# Reading a minibinder interface, mutant by mutant

The starting design is a 94-residue helical minibinder that rests its fourth and fifth helices against the target, a DNA primase/nucleoside triphosphatase C-terminal domain-containing protein from an unclassified Bacillus. All structures and binding effects described here come from computer modelling rather than measurement.

Target sequence: MQTYAEPYISHEIEDFVKRRIGRSSSNKCTGLKLYRTYKSWCSEYNTLPKSRNKFYDSLEKDFKKIRDKKYGIIFLGVRLR

Starting binder: MSLIEELIELLVSGKVSSKEIKRRAKEIVKNSSPQEIKSFIRELLRLAKSGIGDPDLYMEAINELVSAMDEVDKNGEYDEAQDLAQDVIEEIDQ

This is the structural model for those sequences.
């Protein structure tokens, strides 16, 4: 747990991915669920989350994003841990 | 009749295409407050839980509202509506 003062923490999305996201070829997760989990994680570390679009853009570097008519944005190969 | 009321009528009837849902969701977000959008999302949940219409269309409409809000949100003013949308989609999908 980080206990020092913000605002100088960088790489929060990369840290979130390292800590809370695992690669799993048979799993997928909606963008809405991922972003909410990311926001909750940021709150635990007393940091401000990046915008939803910046978060999605960052995840797209590592995970394929598709758009589902019923569930919206989905990231493939992603498992929340 | 408001933009929201028009789309609800079309969703309930099922006489609406995915393209038209997308177009109308963008128009609604442009012309409605975040509070009005939240009320719309809650109404879609109510309709789904009442067994009215096709819940897949309501989920589609909610996701188009999410996308439209993402395009215009600059200061997090839609954060509550986005969180509600997630809760409602999960509730309908159960």
């Amino acid at each position: 747990m980080q206990t020092y003062a913000e605002p100088y923490i960088s790489h929060e999305i990369e840290d979130f991915v390292k800590r809370r996201i695992g690669r799993s070829s048979s799993n997928k997760c909606t963008g809405l669920k991922l972003y909410r989990t990311y926001k909750s994680w940021c709150s635990e570390y007393n940091t401000l989350p990046k915008s939803r679009n910046k978060f999605y853009d960052s995840l797209e570097k590592d995970f394929k994003k598709i758009r589902d008519k019923k569930y919206g944005i989905i990231f493939l190969g992603v498992r929340l841990r | 009749m408001s933009l929201i009321e028009e789309l609800i009528e079309l969703l309930v009837s099922g006489k609406v295409s995915s393209k038209e849902i997308k177009r109308r969701a963008k128009e609604i977000v442009k012309n409605s407050s975040p509070q009005e959008i939240k009320s719309f999302i809650r109404e879609l949940l109510r309709l789904a839980k009442s067994g009215i219409g096709d819940p897949d269309l309501y989920m589609e409409a909610i996701n188009e509202l999410v996308s439209a809000m993402d395009e215009v949100d600059k200061n997090g003013e839609y954060d509550e509506a986005q969180d509600l949308a997630q809760d409602v989609i999960e509730e309908i999908d159960q």

On binder helix 4, Asp56, Met59, Glu60 and Asn63 line the target loop from Lys69 to Gly72. Further along, Val66 meets target Leu32, and Asp70 pairs with target Arg52. On helix 5, Gln82 leans on target Arg52, while Gln86 covers target Leu32, Lys33 and Arg36. Binder Asp83 and Asp87 form salt bridges to target Lys39 and Arg36 respectively, and Asp93 hydrogen-bonds to target Tyr71.

## 1. Q86H

What does Q86H, a ring in place of an amide on helix 5, do? It is predicted to leave binding about the same. His86 covers target Leu32, Lys33 and Arg36 as glutamine does, adding a hydrogen bond to Arg36, and binder Asp93 gains a salt bridge to target Lys70. These additions bring no clear benefit, so the starting design remains the running best.

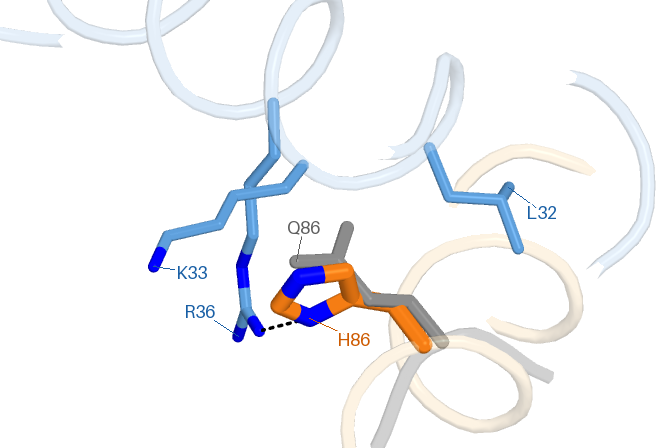
Q86H beside target Leu32, Lys33 and Arg36, with the old side chain gray, the new one orange and target residues blue. Each close-up shows one of several predicted models, with close polar atoms joined by dashes; the text goes by what most predictions agree on, which may be fewer bonds.

## 2. S18D + D83Q + D87T

How does the binder fare with S18D + D83Q + D87T, which adds an acid to helix 2 and takes two from helix 5? This mutant is predicted to diminish binding sharply and is dropped. The model cannot place it reliably. Binder Ser18 only grazes target Lys69, so the likelier cause is that neutral side chains cannot replace the salt bridges from Asp83 and Asp87 to target Lys39 and Arg36.

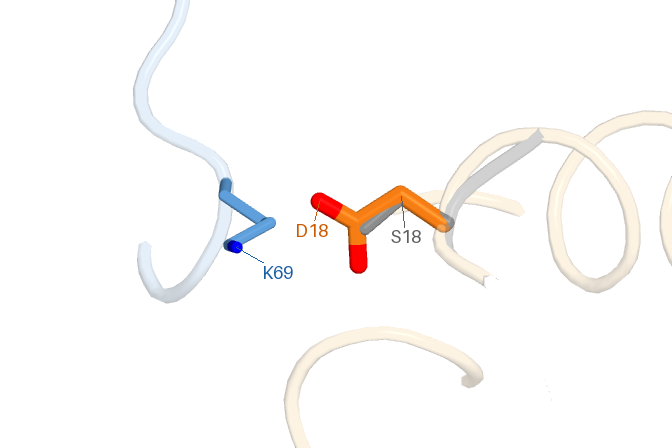
S18D near target Lys69, with the mutant laid onto the earlier design's pose.

## 3. I89L

Does it matter if I89L moves a side-chain branch on helix 5? It is predicted to boost binding, and the mutant becomes the running best. Binder Ile89 brushes target Leu32, whereas Leu89 brushes both Leu32 and Lys70. The Asp93 bridge to target Lys70 appears again, though it brought no clear gain with Q86H. Such light contacts explain little; leucine's greater preference for helices may contribute.

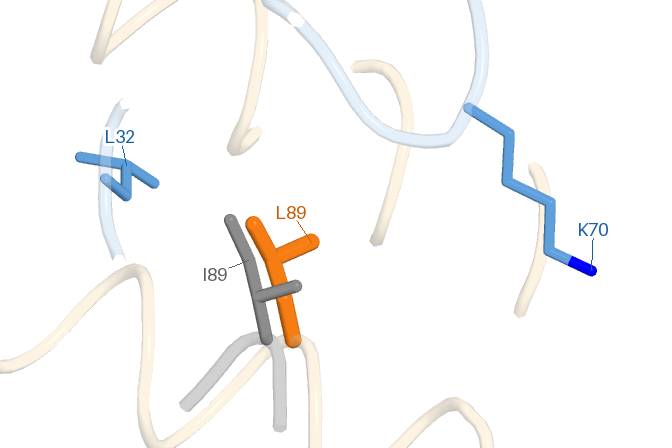
I89L with target Leu32 and Lys70.

## 4. Q86H

What happens when Q86H joins Leu89? Here it is predicted to diminish binding, and Gln86 stays. In the running best, glutamine touches target Leu32 and Lys33. Histidine also reaches Arg36 and hydrogen-bonds to it, but binder Gln82 loses a hydrogen bond to target Arg52. A local gain may be costing a neighbor its position.

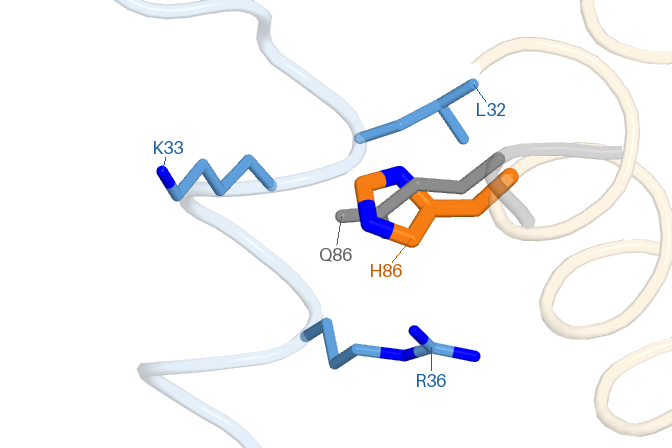
Q86H with target Leu32, Lys33 and Arg36.

## 5. S18A + M59Q + Q82F

What comes of S18A + M59Q + Q82F, spread over helices 2, 4 and 5? Predicted binding is essentially unchanged, and the running best stands. Ala18 gives up serine's hydrogen bond to target Lys69. Gln59 keeps methionine's contact with target Lys70 but loses Tyr71, as does the packing of binder Asp93. Phe82 cannot hydrogen-bond to target Arg52, yet lies against it and reaches Leu32. That added nonpolar contact may offset the losses, or each change may simply matter little.

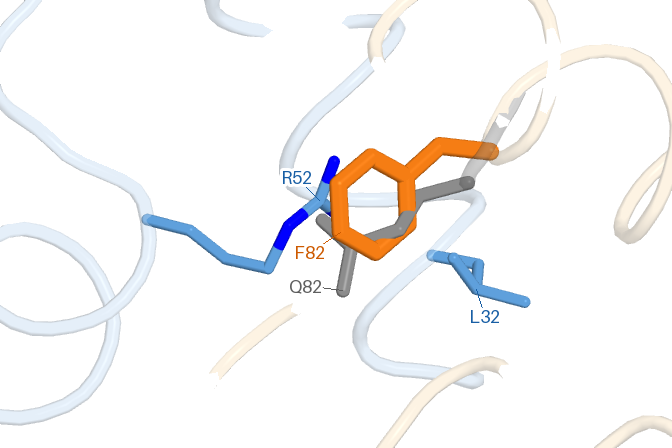
Q82F with target Leu32 and Arg52.

## 6. N63W + S67E + D93R

How does N63W + S67E + D93R play out on helices 4 and 5? The combination is predicted to diminish binding greatly, leaves no dependable pose, and is discarded. In the running best, binder Asn63 hydrogen-bonds to the backbone of target Lys70 and Gly72, a close fit that tryptophan probably cannot share. Arg93 puts a positive charge where aspartate pairs with target Lys70. Glu67 could in principle suit target Arg67, to which serine hydrogen-bonds, but its own effect is hidden.

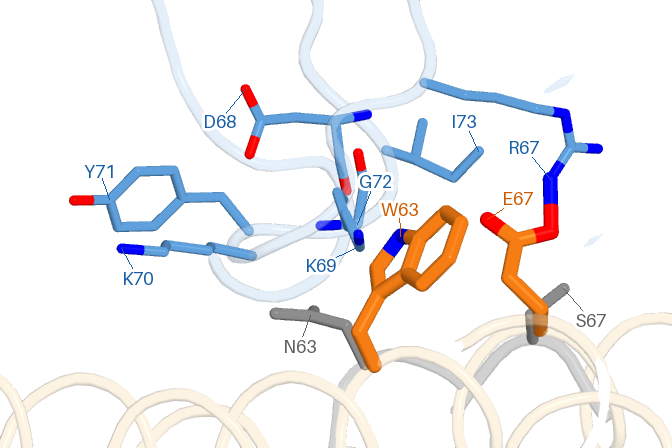
N63W and S67E beside the target stretch from Arg67 to Ile73.

## 7. S18F + M59Q + E64S

And S18F + M59Q + E64S, on helices 2 and 4? These mutations are predicted to diminish binding steeply and are not kept. With the docking uncertain, only the old contacts offer clues. Ser64 removes the acid that pairs with target Arg67, and Phe18 puts bulk where serine hydrogen-bonds to target Lys69. Since M59Q appeared in a tolerated mutant, those two are the stronger suspects.

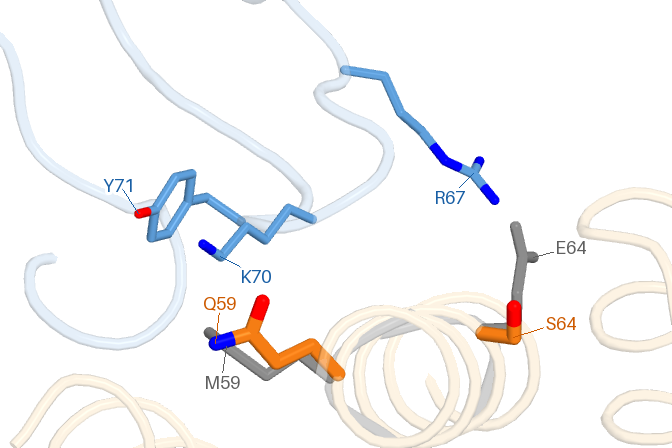
M59Q and E64S with target Arg67, Lys70 and Tyr71, the mutant laid onto the earlier design's pose.

## 8. K38E + S67D + Q86H

What follows from K38E + S67D + Q86H, one mutation each on helices 3, 4 and 5? The trio is predicted to boost binding greatly and becomes the running best. Binder Asp67 turns serine's hydrogen bond with target Arg67 into a salt bridge, and His86 extends the contact at its position to target Arg36. Binder Asp70 gains packing against target Arg52, while Asn63 loses its bond to the Gly72 backbone.

Binder residue 38 makes no lasting contact, though its charge reversal could suit this positively charged site. The new salt bridge is an appealing explanation, since Q86H alone has not helped, but neither K38E nor S67D is tested separately.

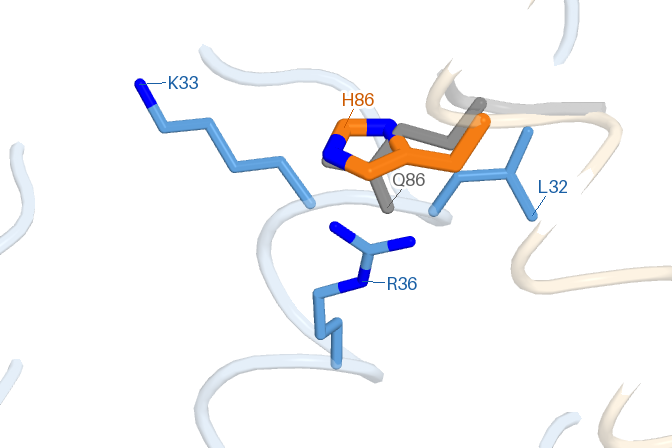
Q86H with target Leu32, Lys33 and Arg36.

## 9. D56M + N63R + Q82N

Where does D56M + N63R + Q82N, on helices 4 and 5, take the design? It is predicted to diminish binding heavily and is set aside, with no trustworthy placement. Met56 cannot keep aspartate's salt bridge to target Lys70. Arg63 brings length and positive charge to the spot where asparagine binds that lysine's backbone. Asn82 may be too short to reach target Arg52 as glutamine does. Any of these could contribute.

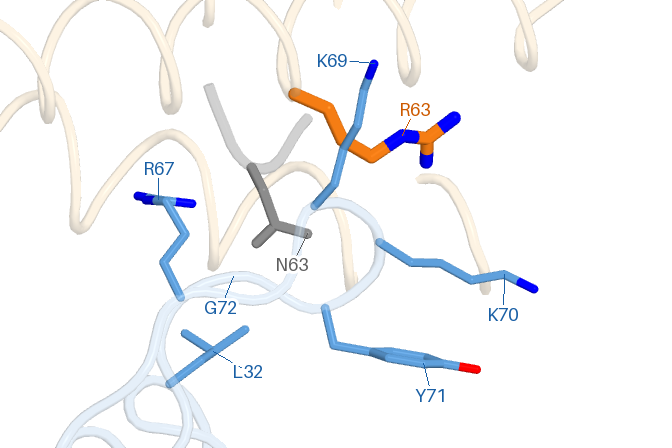
N63R with target Leu32, Arg67 and Lys69 to Gly72.

## 10. S18D + D70S + D87M

What if S18D + D70S + D87M adds an aspartate on helix 2 and replaces those on helices 4 and 5? This is predicted to diminish binding severely, so the running best holds. The mutant's position is unresolved, but it lacks the acids that pair with target Arg52 and Arg36, a plausible cause. Whatever Asp18 might offer target Lys69 in place of serine's hydrogen bond does not compensate.

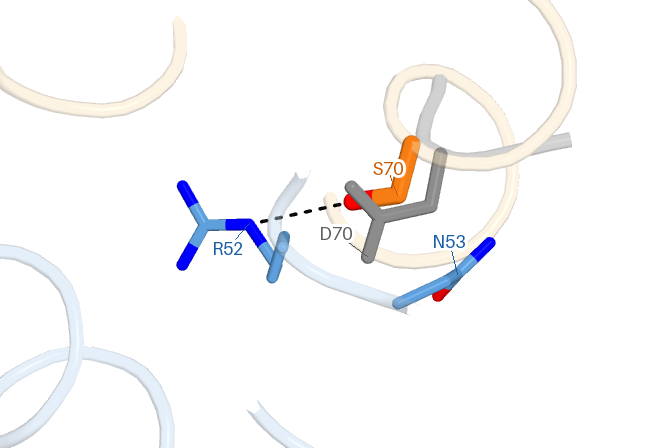
D70S with target Arg52 and Asn53.

## 11. V12I + P34K + Q35S

What is the effect of V12I + P34K + Q35S, on helices 1 and 3? Together they are predicted to boost binding, and all are carried forward. None of these positions touches the target consistently, before or after, and binder Asp70 even loses its packing against target Arg52. The contacts do not explain the gain, which might reflect a subtle change in the binder's own fold.

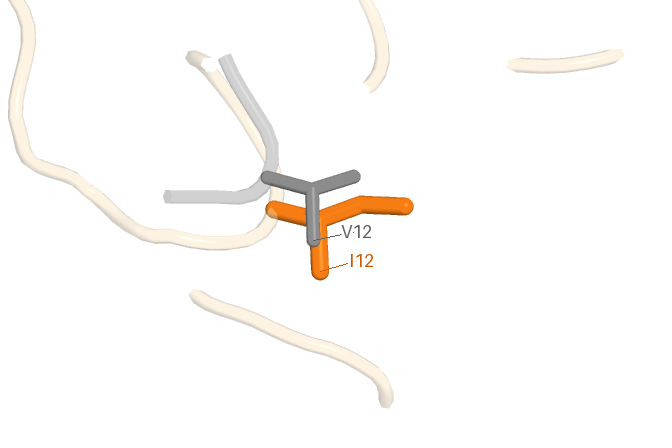
V12I, with no target residue close enough to be drawn.

## 12. L89I

Does L89I, restoring the original residue on helix 5, make a difference now? The reversal is predicted to diminish binding, so Leu89 stays. Either side chain only skims target Leu32, though with isoleucine binder Asp83 stops resting against target Arg36. Single swaps in both directions now favor leucine, perhaps because isoleucine's branch near the backbone suits the helix less well.

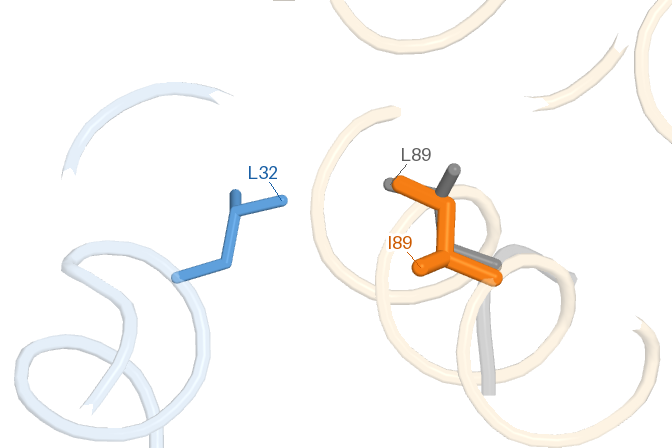
L89I beside target Leu32.

## 13. S39E

How about S39E, another acid on helix 3? It is predicted to have little effect on binding and is not adopted. Neither serine nor glutamate holds a contact with the target. Binder Asp83 again loses its packing on target Arg36, so that loss alone probably does not explain the L89I result. Extra negative charge is evidently no automatic gain.

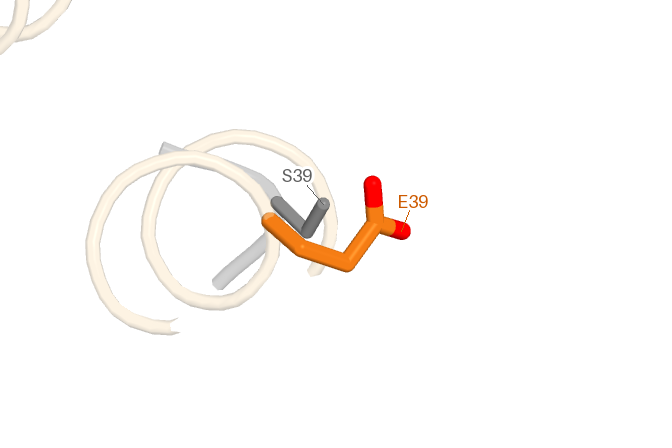
S39E, with no target residue near enough to show.

## 14. E64W + D70N + D79A

What does E64W + D70N + D79A do on helices 4 and 5? The mutant is predicted to diminish binding drastically and is left behind; the model finds no convincing arrangement for it. Binder Asp79 scarcely reaches target Lys39, but Glu64 and Asp70 form salt bridges with target Arg67 and Arg52. Asparagine keeps aspartate's shape without its charge, and tryptophan keeps neither feature of glutamate. Losing those pairings is the likely cause.

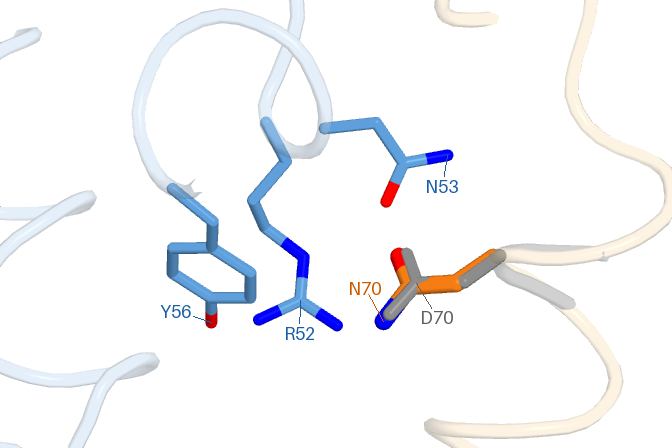
D70N with target Arg52, Asn53 and Tyr56, the mutant laid onto the earlier design's pose.

## 15. N63Y + D79E + L89Y

How does the design respond to N63Y + D79E + L89Y, two aromatic rings and a longer acid? They are predicted to diminish binding strongly and are not retained. No reliable pose emerges. Binder Asn63 nestles against target Tyr71 and Gly72 while bonding to the Lys70 backbone, so tyrosine may crowd the loop. Tyr89 also adds bulk near target Leu32, whereas Glu79 preserves the charge near target Lys39 and seems milder.

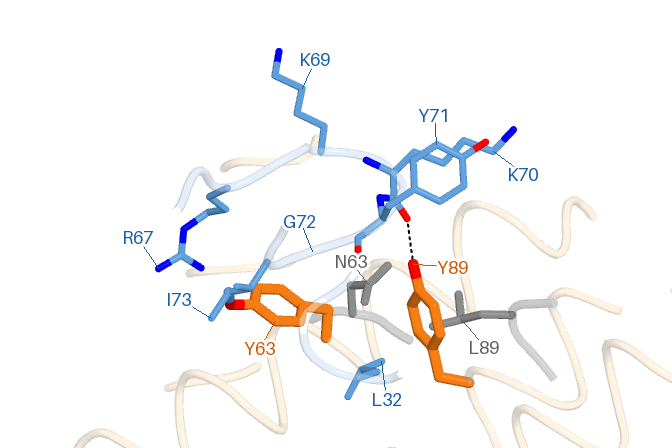
N63Y and L89Y with target Leu32, Arg67 and Lys69 to Ile73.

## 16. E64V + Q82A + D87Y

What results from E64V + Q82A + D87Y, on helices 4 and 5? The set is predicted to diminish binding, and the running best is unchanged. Val64 and Tyr87 make no sustained target contact, forfeiting the salt bridges to target Arg67 and Arg36. Ala82 only just reaches target Arg52 and loses glutamine's hydrogen bond. The binder still docks, which suggests that these interactions help without being indispensable.

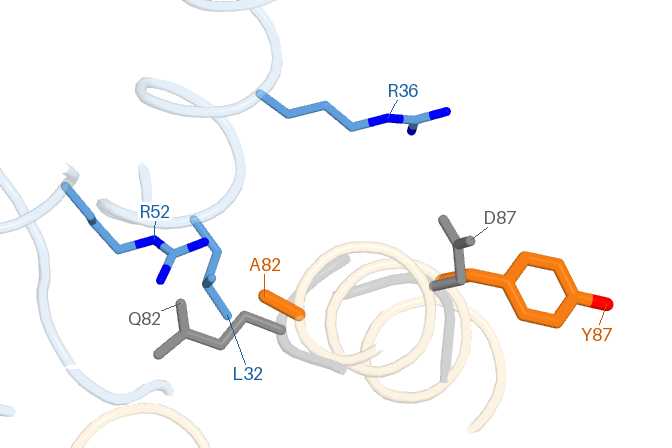
Q82A and D87Y with target Leu32, Arg36 and Arg52.

## What this target wants

The best design overall is mutant 11, carrying V12I + P34K + Q35S + K38E + S67D + Q86H + I89L. It has a confidently modelled interface and is predicted to bind far better than the start.

Final binder: MSLIEELIELLISGKVSSKEIKRRAKEIVKNSSKSEIESFIRELLRLAKSGIGDPDLYMEAINELVDAMDEVDKNGEYDEAQDLAHDVLEEIDQ

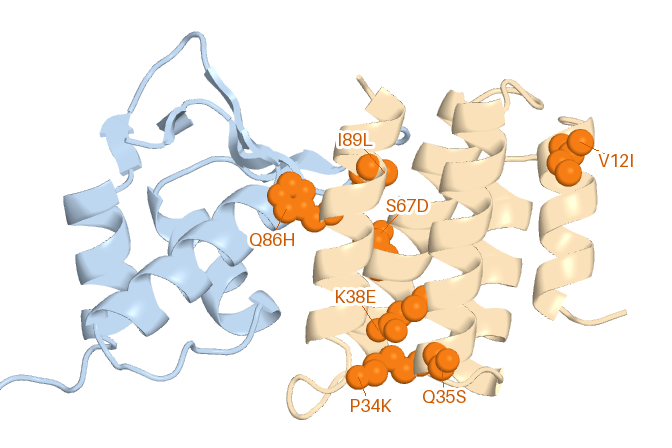
The final complex, with the target pale blue, the binder pale orange and side chains that differ from the start as orange spheres.

The predictions favor acids placed directly opposite the target's positive charges. Binder Asp56 and Asp93 meet target Lys70, Glu64 and Asp67 meet Arg67, and Asp70 meets Arg52. Binder Asp83 and Asp87 pair with target Arg36, with Asp83 also reaching Lys39. Every mutant that removes one of these acids fares worse, although each carries other mutations too.

At binder position 63, the predictions favor a small, polar asparagine that can bond to the target loop's backbone; all mutants with tryptophan, arginine or tyrosine there fare far worse. Around this polar network, binder Met59 lies against target Tyr71, and Val66 and His86 cover target Leu32, with histidine's own benefit unproven. Position 82 accepts glutamine or, in one combination, phenylalanine against target Arg52, and position 89 prefers leucine to isoleucine.

Going by the predictions, avoid stripping paired acids, crowding the target's Lys69 to Gly72 loop, or facing its lysines and arginines with more positive charge.